Side-chain swaps in a nanobody against acyl carrier protein

Target, an acyl carrier protein from Alphaproteobacteria: MNMDTVSERMSRVMAAKMQVAPDRITSSARLDELGATSIDMVETIMALEDEFKVEIPDAAAEKFHTVGDVEAFLSSRERMKRESSETAPGPNLAR

Starting nanobody: EVQLVESGGGVVQPGGSLRLSCVASRIDVSARLIAWYRQTPGNQRDWLATISTDGRLRYADSVKGRFTVSRDNAKNTVYLQMNSLRPEDTALYYCRDIHNGYWGQGTLVTVSS

A model of the two together, with the target as the first chain:
Amino acid sequence: MNMDTVSERMSRVMAAKMQVAPDRITSSARLDELGATSIDMVETIMALEDEFKVEIPDAAAEKFHTVGDVEAFLSSRERMKRESSETAPGPNLAR
Amino acid sequence: EVQLVESGGGVVQPGGSLRLSCVASRIDVSARLIAWYRQTPGNQRDWLATISTDGRLRYADSVKGRFTVSRDNAKNTVYLQMNSLRPEDTALYYCRDIHNGYWGQGTLVTVSS
């Protein structure tokens, strides 16, 4: 069971895939300054999808400019997943 | 020590089909994030398709609808089924465990008349 925060999990994946020191993974850090290649970025997105079990549409990924943008997206998806699994089904609740 | 070995490449005519294999050793392929790439001379490797640990599939626009990834856990193998092949699909094809980052030798696909 993974007890780490969204930020901790995200940072670990990003640091590994982009081959940067973890202290460079700050909310304001620019993705185009962290990633070395387009493959690094593609693999980072896919690794995040796999870590968090979420889909990151290309349209959403194209809007990511900073680490904070990624964190906000992942945090939102994690909240939606938690709410879906915790909420007893009502007439109009999402799954 | 994770080893992924590509095979199944060959020569095929335009419009033809080929199935590539990515056989894993020392790891369970179902527990890994496996992706296919290809490379032409003088260019970077291009990502093509991915199968996630929970079986979700992702495809690059250039191959969507023509290529299909599948996994056979009993054979510890990931497949890339390539249909409607075109001359521009001629390349060296690789599979890779995204988390471990190693590149194999690849398998050559040539699409020509």

The site was a largely helical, acidic surface. Target residues I39, V42, M46 and A47 formed a nonpolar patch, with E43, E49, D50, D58, K17 and K53 around it. The nanobody met this surface with all three CDRs and with framework residues Y37 and W47. Numbering runs sequentially along each chain and follows no antibody scheme.

All structures and binding effects described here were predicted by computation, and none was measured. Each mutant was made from the running best, initially the starting nanobody, and compared with it.

1. D54T replaced a CDR2 aspartate that lay near the like charge of target D50. The modelled interface was about as good as before, and the swap was not kept. T54 made no steady contact, and its neighbour T53 lost its packing and backbone hydrogen bond with target D50 and its bond to target K53. Those losses may have offset any relief from repulsion.

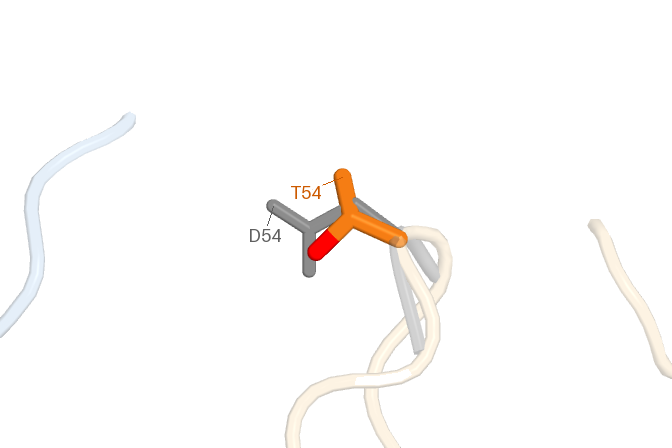
D54T with the old binder laid onto the new pose, the old side chain gray and the new one orange; target residues, blue in close-ups, are too distant to appear here. Only one of the repeated predictions is pictured each time, with dashes for its possible hydrogen bonds; the text follows the consensus of the predictions, so the two can differ.

2. T50N and R56T in CDR2 came with R96G in CDR3. T50 had rested on target M46, R56 had bonded to the backbone of target E49, and R96 had formed a salt bridge with target E43, close to target K17. The combination was expected to hurt badly and was dropped. The mutant could not be placed reliably on the target, so no contacts were available to explain the loss or assign it to one swap.

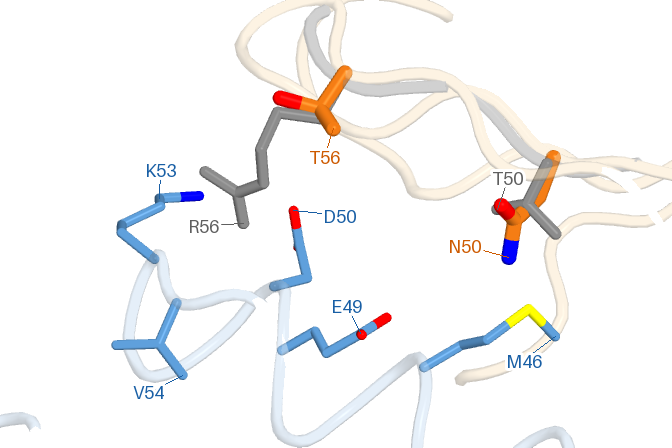
R56T and T50N laid onto the earlier pose, near target M46, E49 and D50.

3. T53V, R58S and R96Y changed three polar contacts. In CDR2, T53 had hydrogen-bonded to target D50 and K53, and R58 had paired with target E49 and D58; in CDR3, R96 had paired with target E43. The modelled interface deteriorated sharply, and the running best stood. No dependable binding pose emerged. Removing two positive charges opposite an acidic surface was a plausible cause, though the swaps were not separated.

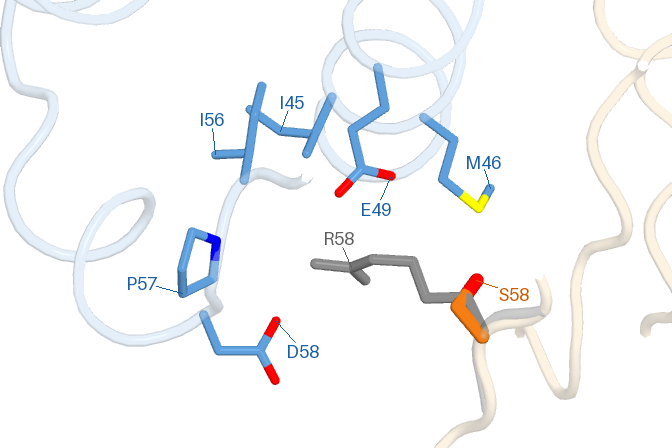
R58S laid onto the earlier pose, near target E49, I56 and D58.

4. T50V exchanged a hydroxyl for a methyl on the CDR2 residue lying against target M46. Predicted binding hardly moved, and threonine stayed. V50 still touched M46, while binder L33 lost that contact and binder I98 gained one with target A47. The hydroxyl appeared to be dispensable.

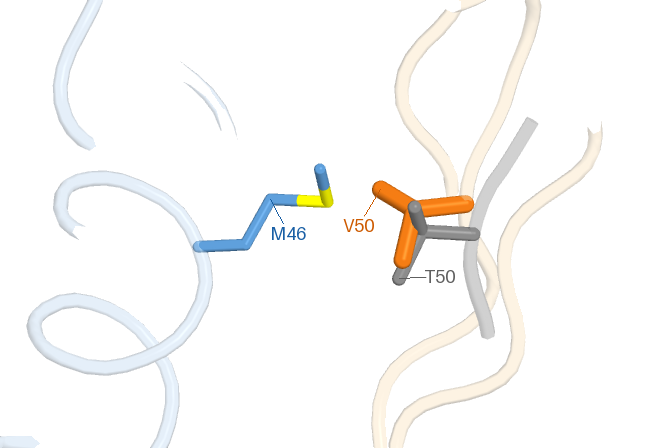
T50V beside target M46.

5. T53L put leucine in place of the CDR2 threonine that sat against target D50 and hydrogen-bonded to target D50 and K53. This swap was expected to hurt and was set aside. L53 held no steady contact, and a new bond from binder H99 to target D50 evidently did not compensate. A small polar side chain probably suited this charged spot better than a larger hydrocarbon.

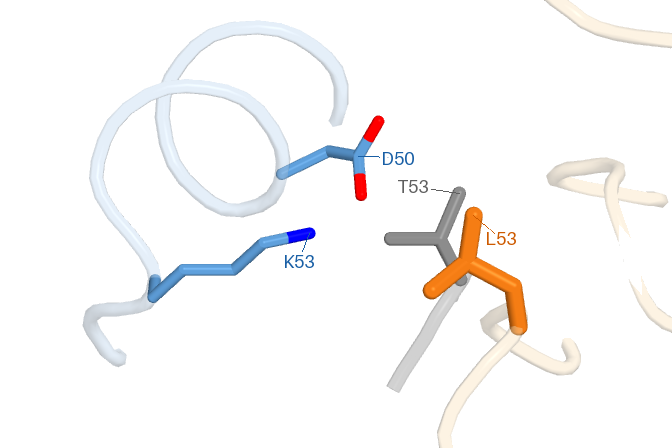
T53L beside target D50 and K53.

6. S52L enlarged a CDR2 serine that had only grazed target D50. The modelled interface improved, and this mutant became the running best. L52 brushed target M46, E49 and D50. Binder D54 no longer sat close to target D50, while binder R58 gave up its packing on target E49 and its bond to the backbone of target I56. Leucine may have filled a gap, but such light contacts explained the gain only in part.

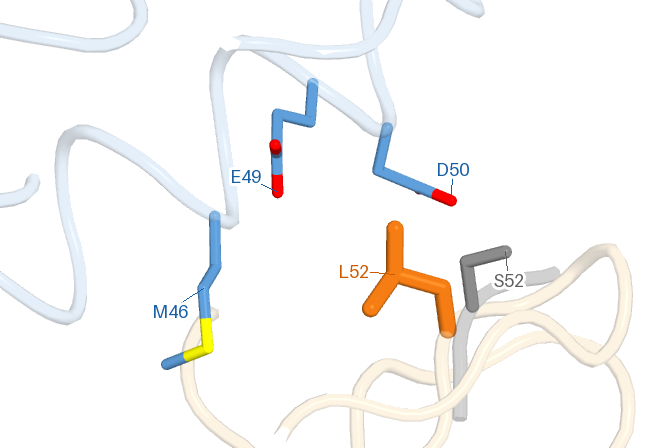
S52L beside target M46, E49 and D50.

7. L52F, T53L and R96S were combined. L52 had lightly touched target M46, E49 and D50, T53 had bonded to target D50 and K53, and R96 had paired with target E43. Together the swaps were expected to hurt, and none was kept. F52 settled against target M46 and E49, but L53 scarcely reached target D50 and S96 had no steady partner. Binder R56 also lost its bonds to the target backbone. The polar losses probably outweighed the added packing.

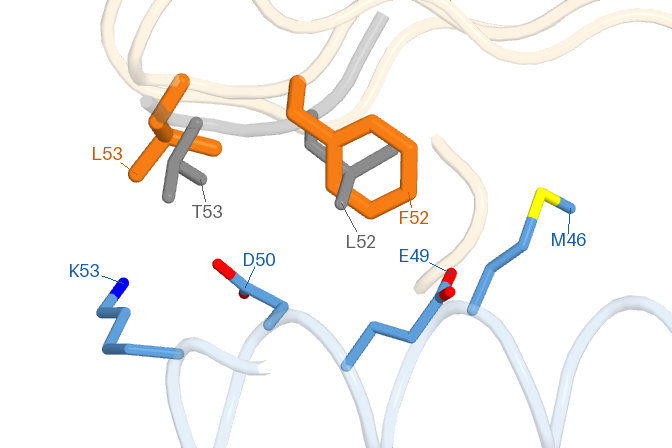
L52F and T53L beside target M46, E49, D50 and K53.

8. T53Q and R58A in CDR2 accompanied I98Y in CDR3. T53 had bonded to target D50 and K53, and R58 had engaged target M46 and E49. I98 had lain against target K17 and E43, with a backbone hydrogen bond to K17. A large deterioration in the modelled interface ruled the mutant out. With no trustworthy pose, lost polar contacts could not be distinguished from crowding by the larger side chains.

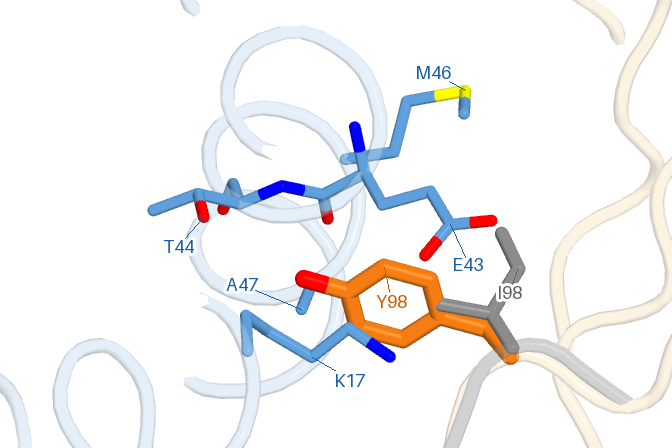
I98Y laid onto the earlier pose, near target K17, E43, M46 and A47.

9. R58K kept the positive charge of a CDR2 residue that touched target M46 and formed a salt bridge with target E49. The swap was expected to help, and it joined S52L in the running best. K58 bridged to both E49 and E55 on the target, although binder D54 again lay near target D50. Lysine's compact charged tip may have fitted better between the two glutamates.

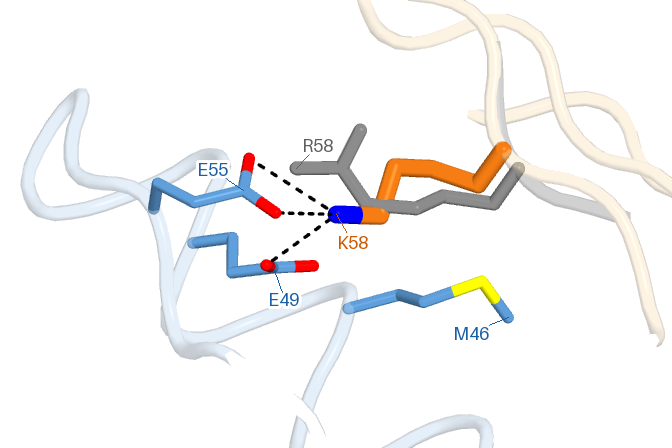
R58K beside target M46, E49 and E55.

10. L33H introduced a polar ring in CDR1, where leucine had leaned on target A47 and D50. The modelled interface deteriorated severely, so leucine remained. H33 made only glancing contact with target D50, and binder T53 lost its packing and both hydrogen bonds there, though binder R56 gained a salt bridge to target E49. Histidine probably fitted poorly and disturbed the neighbouring CDR2 contacts.

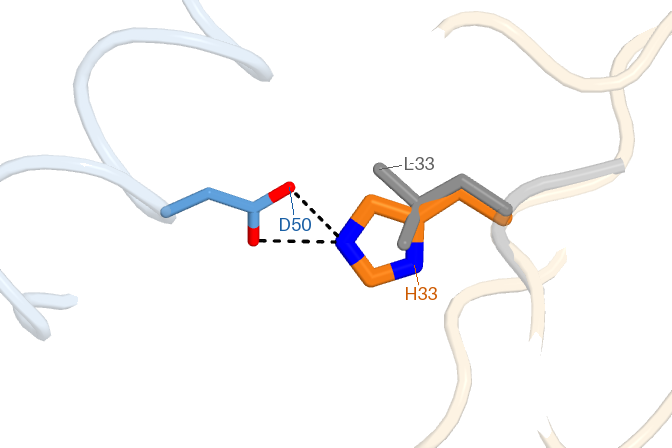
L33H near target D50, with the old binder laid onto the new pose.

11. L33I in CDR1 came with T50A and R56Y in CDR2. L33 had touched target A47 and D50, T50 had touched target M46, and R56 had bonded to the backbone of target E49 and V54. The modelled interface improved, and all three swaps entered the running best. I33 retained target D50 and A50 retained target M46, while Y56 hydrogen-bonded to target E55 and lay against target E55 and R95. Binder L52 and K58 also gained packing on target E49. Tyrosine's broad ring and hydroxyl offered a plausible explanation, but no swap was isolated here.

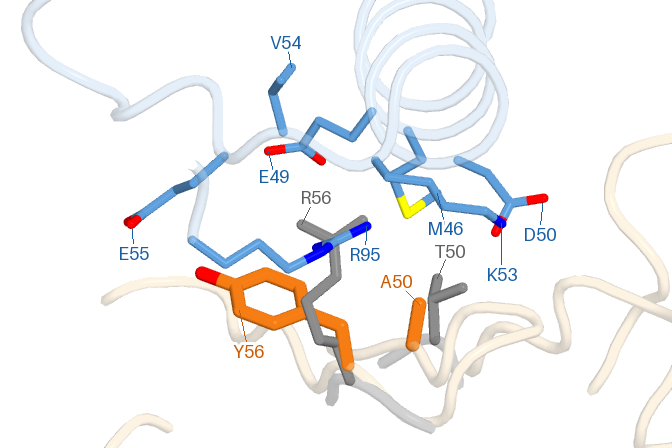
R56Y and T50A near target M46, E49, E55 and R95.

12. D54W, Y56L and I98L were made together. D54 now had a salt bridge to target R95 while still lying near target D50; Y56 had contacted target E55 and R95, and I98 had covered target E43, M46 and A47. The set was expected neither to help nor to hurt and was not adopted. W54 bonded to the backbone of target E49 and spread over target D50, K53 and V54. L56 touched target E49 and E55 without a hydrogen bond, and L98 lost target A47. Gains and losses may have cancelled.

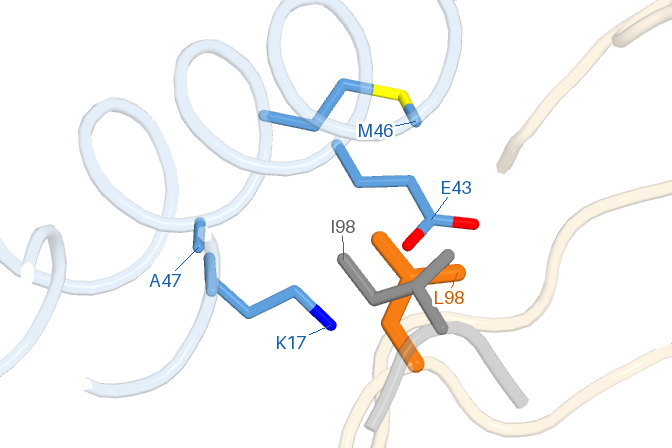
I98L beside target K17, E43, M46 and A47.

13. T53S was paired with the same Y56L and I98L swaps. T53 had both packed against and bonded to target D50, Y56 had engaged target E55 and R95, and I98 had covered target E43, M46 and A47. The modelled interface deteriorated, leaving the running best in place. S53 preserved the hydrogen bonds but not the packing, L56 touched only target E55, and L98 again lost target A47. Threonine's methyl may have mattered, although W54 could also have masked a cost of the shared swaps in mutant 12.

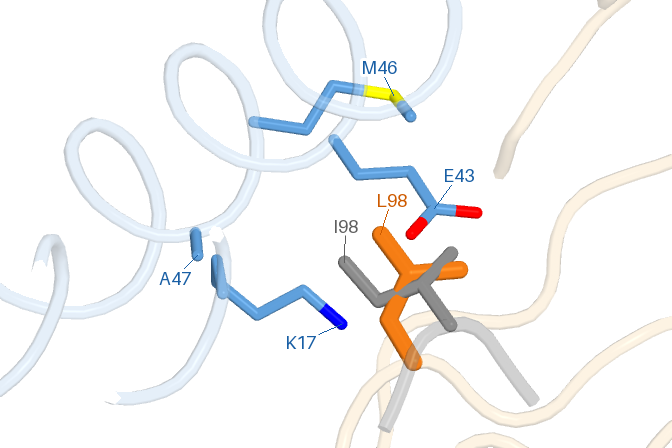
I98L in this mutant, with target K17, E43, M46 and A47.

14. D54W alone removed the CDR2 aspartate that lay near target D50 and paired with target R95. The modelled interface held roughly level, and the swap was left out. W54 again contacted target D50, K53 and V54 and bonded to the backbone of target E49. However, binder T53 lost its bond to target K53, and binder Y56 its bond to target E55. The large ring seemed to trade one set of contacts for another.

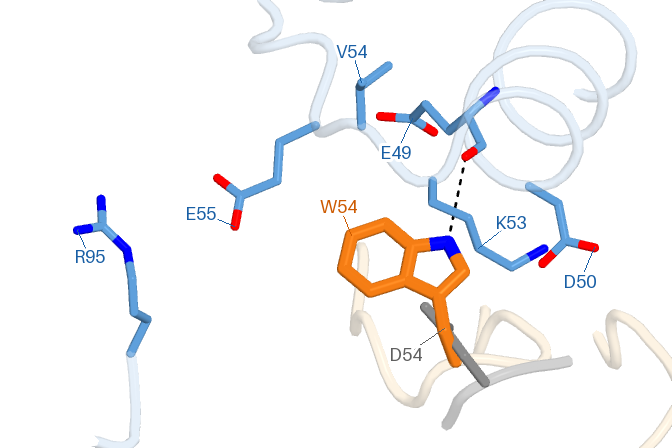
D54W near target E49, D50, K53, V54 and R95.

15. I98L alone moved the branch point of the CDR3 side chain covering target E43, M46 and A47. Little change in binding was expected, and isoleucine stayed. L98 kept the backbone bond to target K17 and the packing on target E43 and M46, which probably explained the tolerance. Binder Y37 lost target I39 and binder Y56 lost target E55, without evident cost.

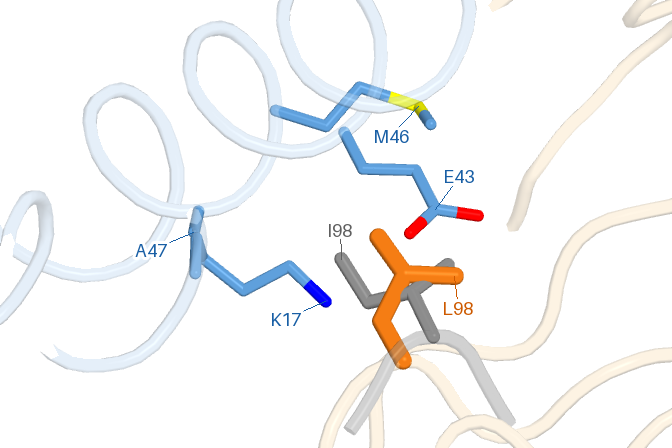
The single swap I98L, with target K17, E43, M46 and A47.

16. D54N, Y56R and K58R made CDR2 more positive. D54 had paired with target R95, Y56 had lain against target E55 and R95, and K58 had engaged target M46 and E49. The trio was expected to hurt and was discarded. N54 had no steady partner, R56 bridged to target E49, and R58 bridged to target E49 and D58, but binder L52 and T53 both lost packing on target D50. Extra salt bridges apparently could not replace a close fit.

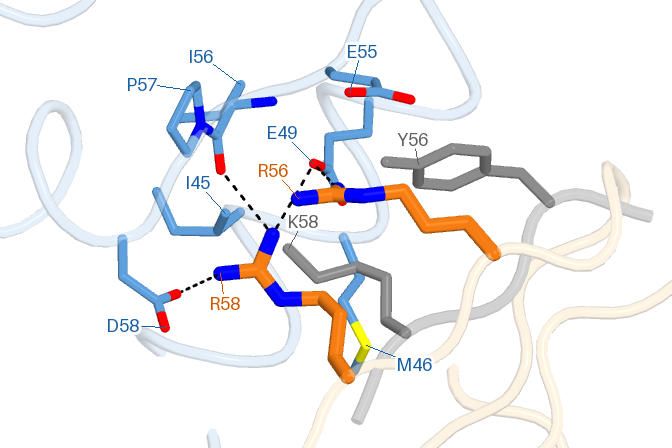
K58R and Y56R near target M46, E49, E55 and D58.

17. I33L restored the original CDR1 residue where isoleucine had touched target D50. The modelled interface was essentially as good as before, so I33 remained. L33 reached target M46 as well as D50, while binder K58 lost target M46 and binder Y56 lost its bond to target E55. Either aliphatic residue seemed adequate, suggesting that the gain in mutant 11 owed more to its CDR2 swaps.

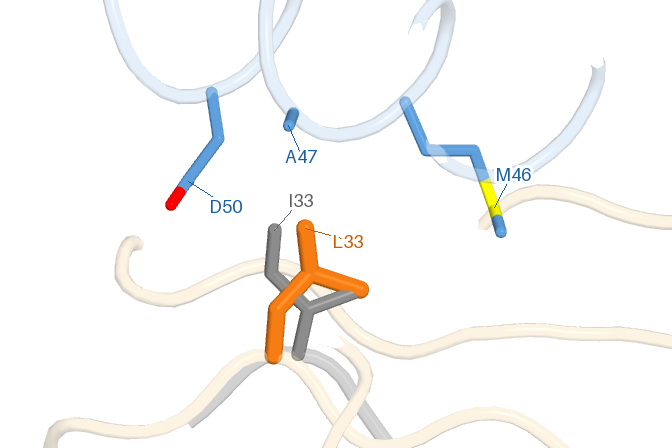
I33L beside target M46, A47 and D50.

18. L52F placed an aromatic ring in CDR2, where leucine had rested against target E49 and D50. The swap was expected to hurt and was not taken up. F52 added contact with target M46, but binder T53 lost its packing and backbone bond with target D50 and its bond to target K53. The ring may have crowded its neighbour, although the same losses carried no net cost in mutant 1 and so were an incomplete explanation.

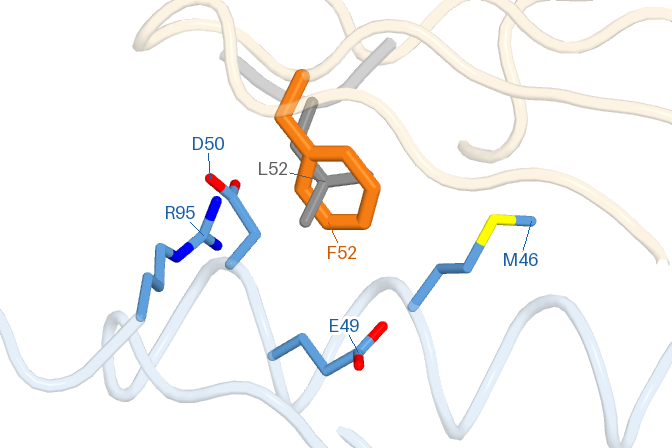
L52F beside target M46, E49, D50 and R95.

The best design overall was mutant 11: EVQLVESGGGVVQPGGSLRLSCVASRIDVSARIIAWYRQTPGNQRDWLAAILTDGYLKYADSVKGRFTVSRDNAKNTVYLQMNSLRPEDTALYYCRDIHNGYWGQGTLVTVSS

It carried L33I, T50A, S52L, R56Y and R58K. Its interface was modelled with confidence, and its predicted binding was far better than that of the starting nanobody.

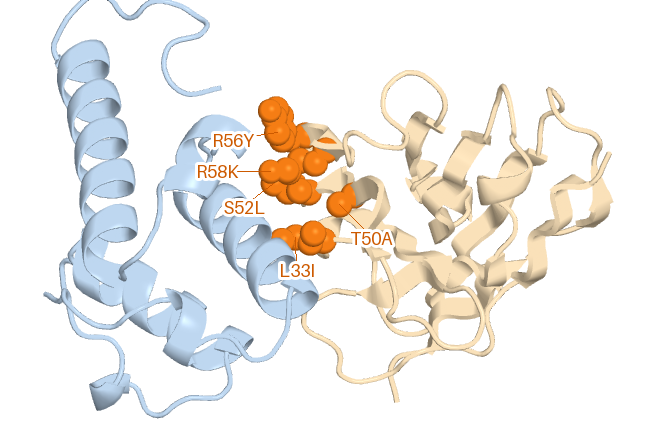
The whole final complex, with the target pale blue, the binder pale orange and the side chains that differ from the start as orange spheres.

Against this target, the predictions favored a close fit around target M46, E49 and D50, supplied largely by CDR2. The clearest preferences on the binder were leucine at 52 over serine or phenylalanine, lysine at 58 over arginine for pairing with target E49, and threonine at 53 for both hydrogen bonding and packing at target D50. Tyrosine at 56, facing target E55 and R95, was favored only as part of a combination. Binder positions 33 and 98 accepted leucine or isoleucine, position 50 accepted threonine, valine or alanine, and position 54 tolerated quite different side chains without gain. Binder Y37 and W47 covered target I39, V42 and M46 but were never varied. Binder R96 paired with target E43 and seemed worth keeping, though it was replaced only alongside other residues.

The predictions disfavored histidine at 33, phenylalanine at 52, leucine at 53 and the removal of several polar contacts at once. Although the site was acidic, a more positive CDR2 was not favored when it came at the expense of packing.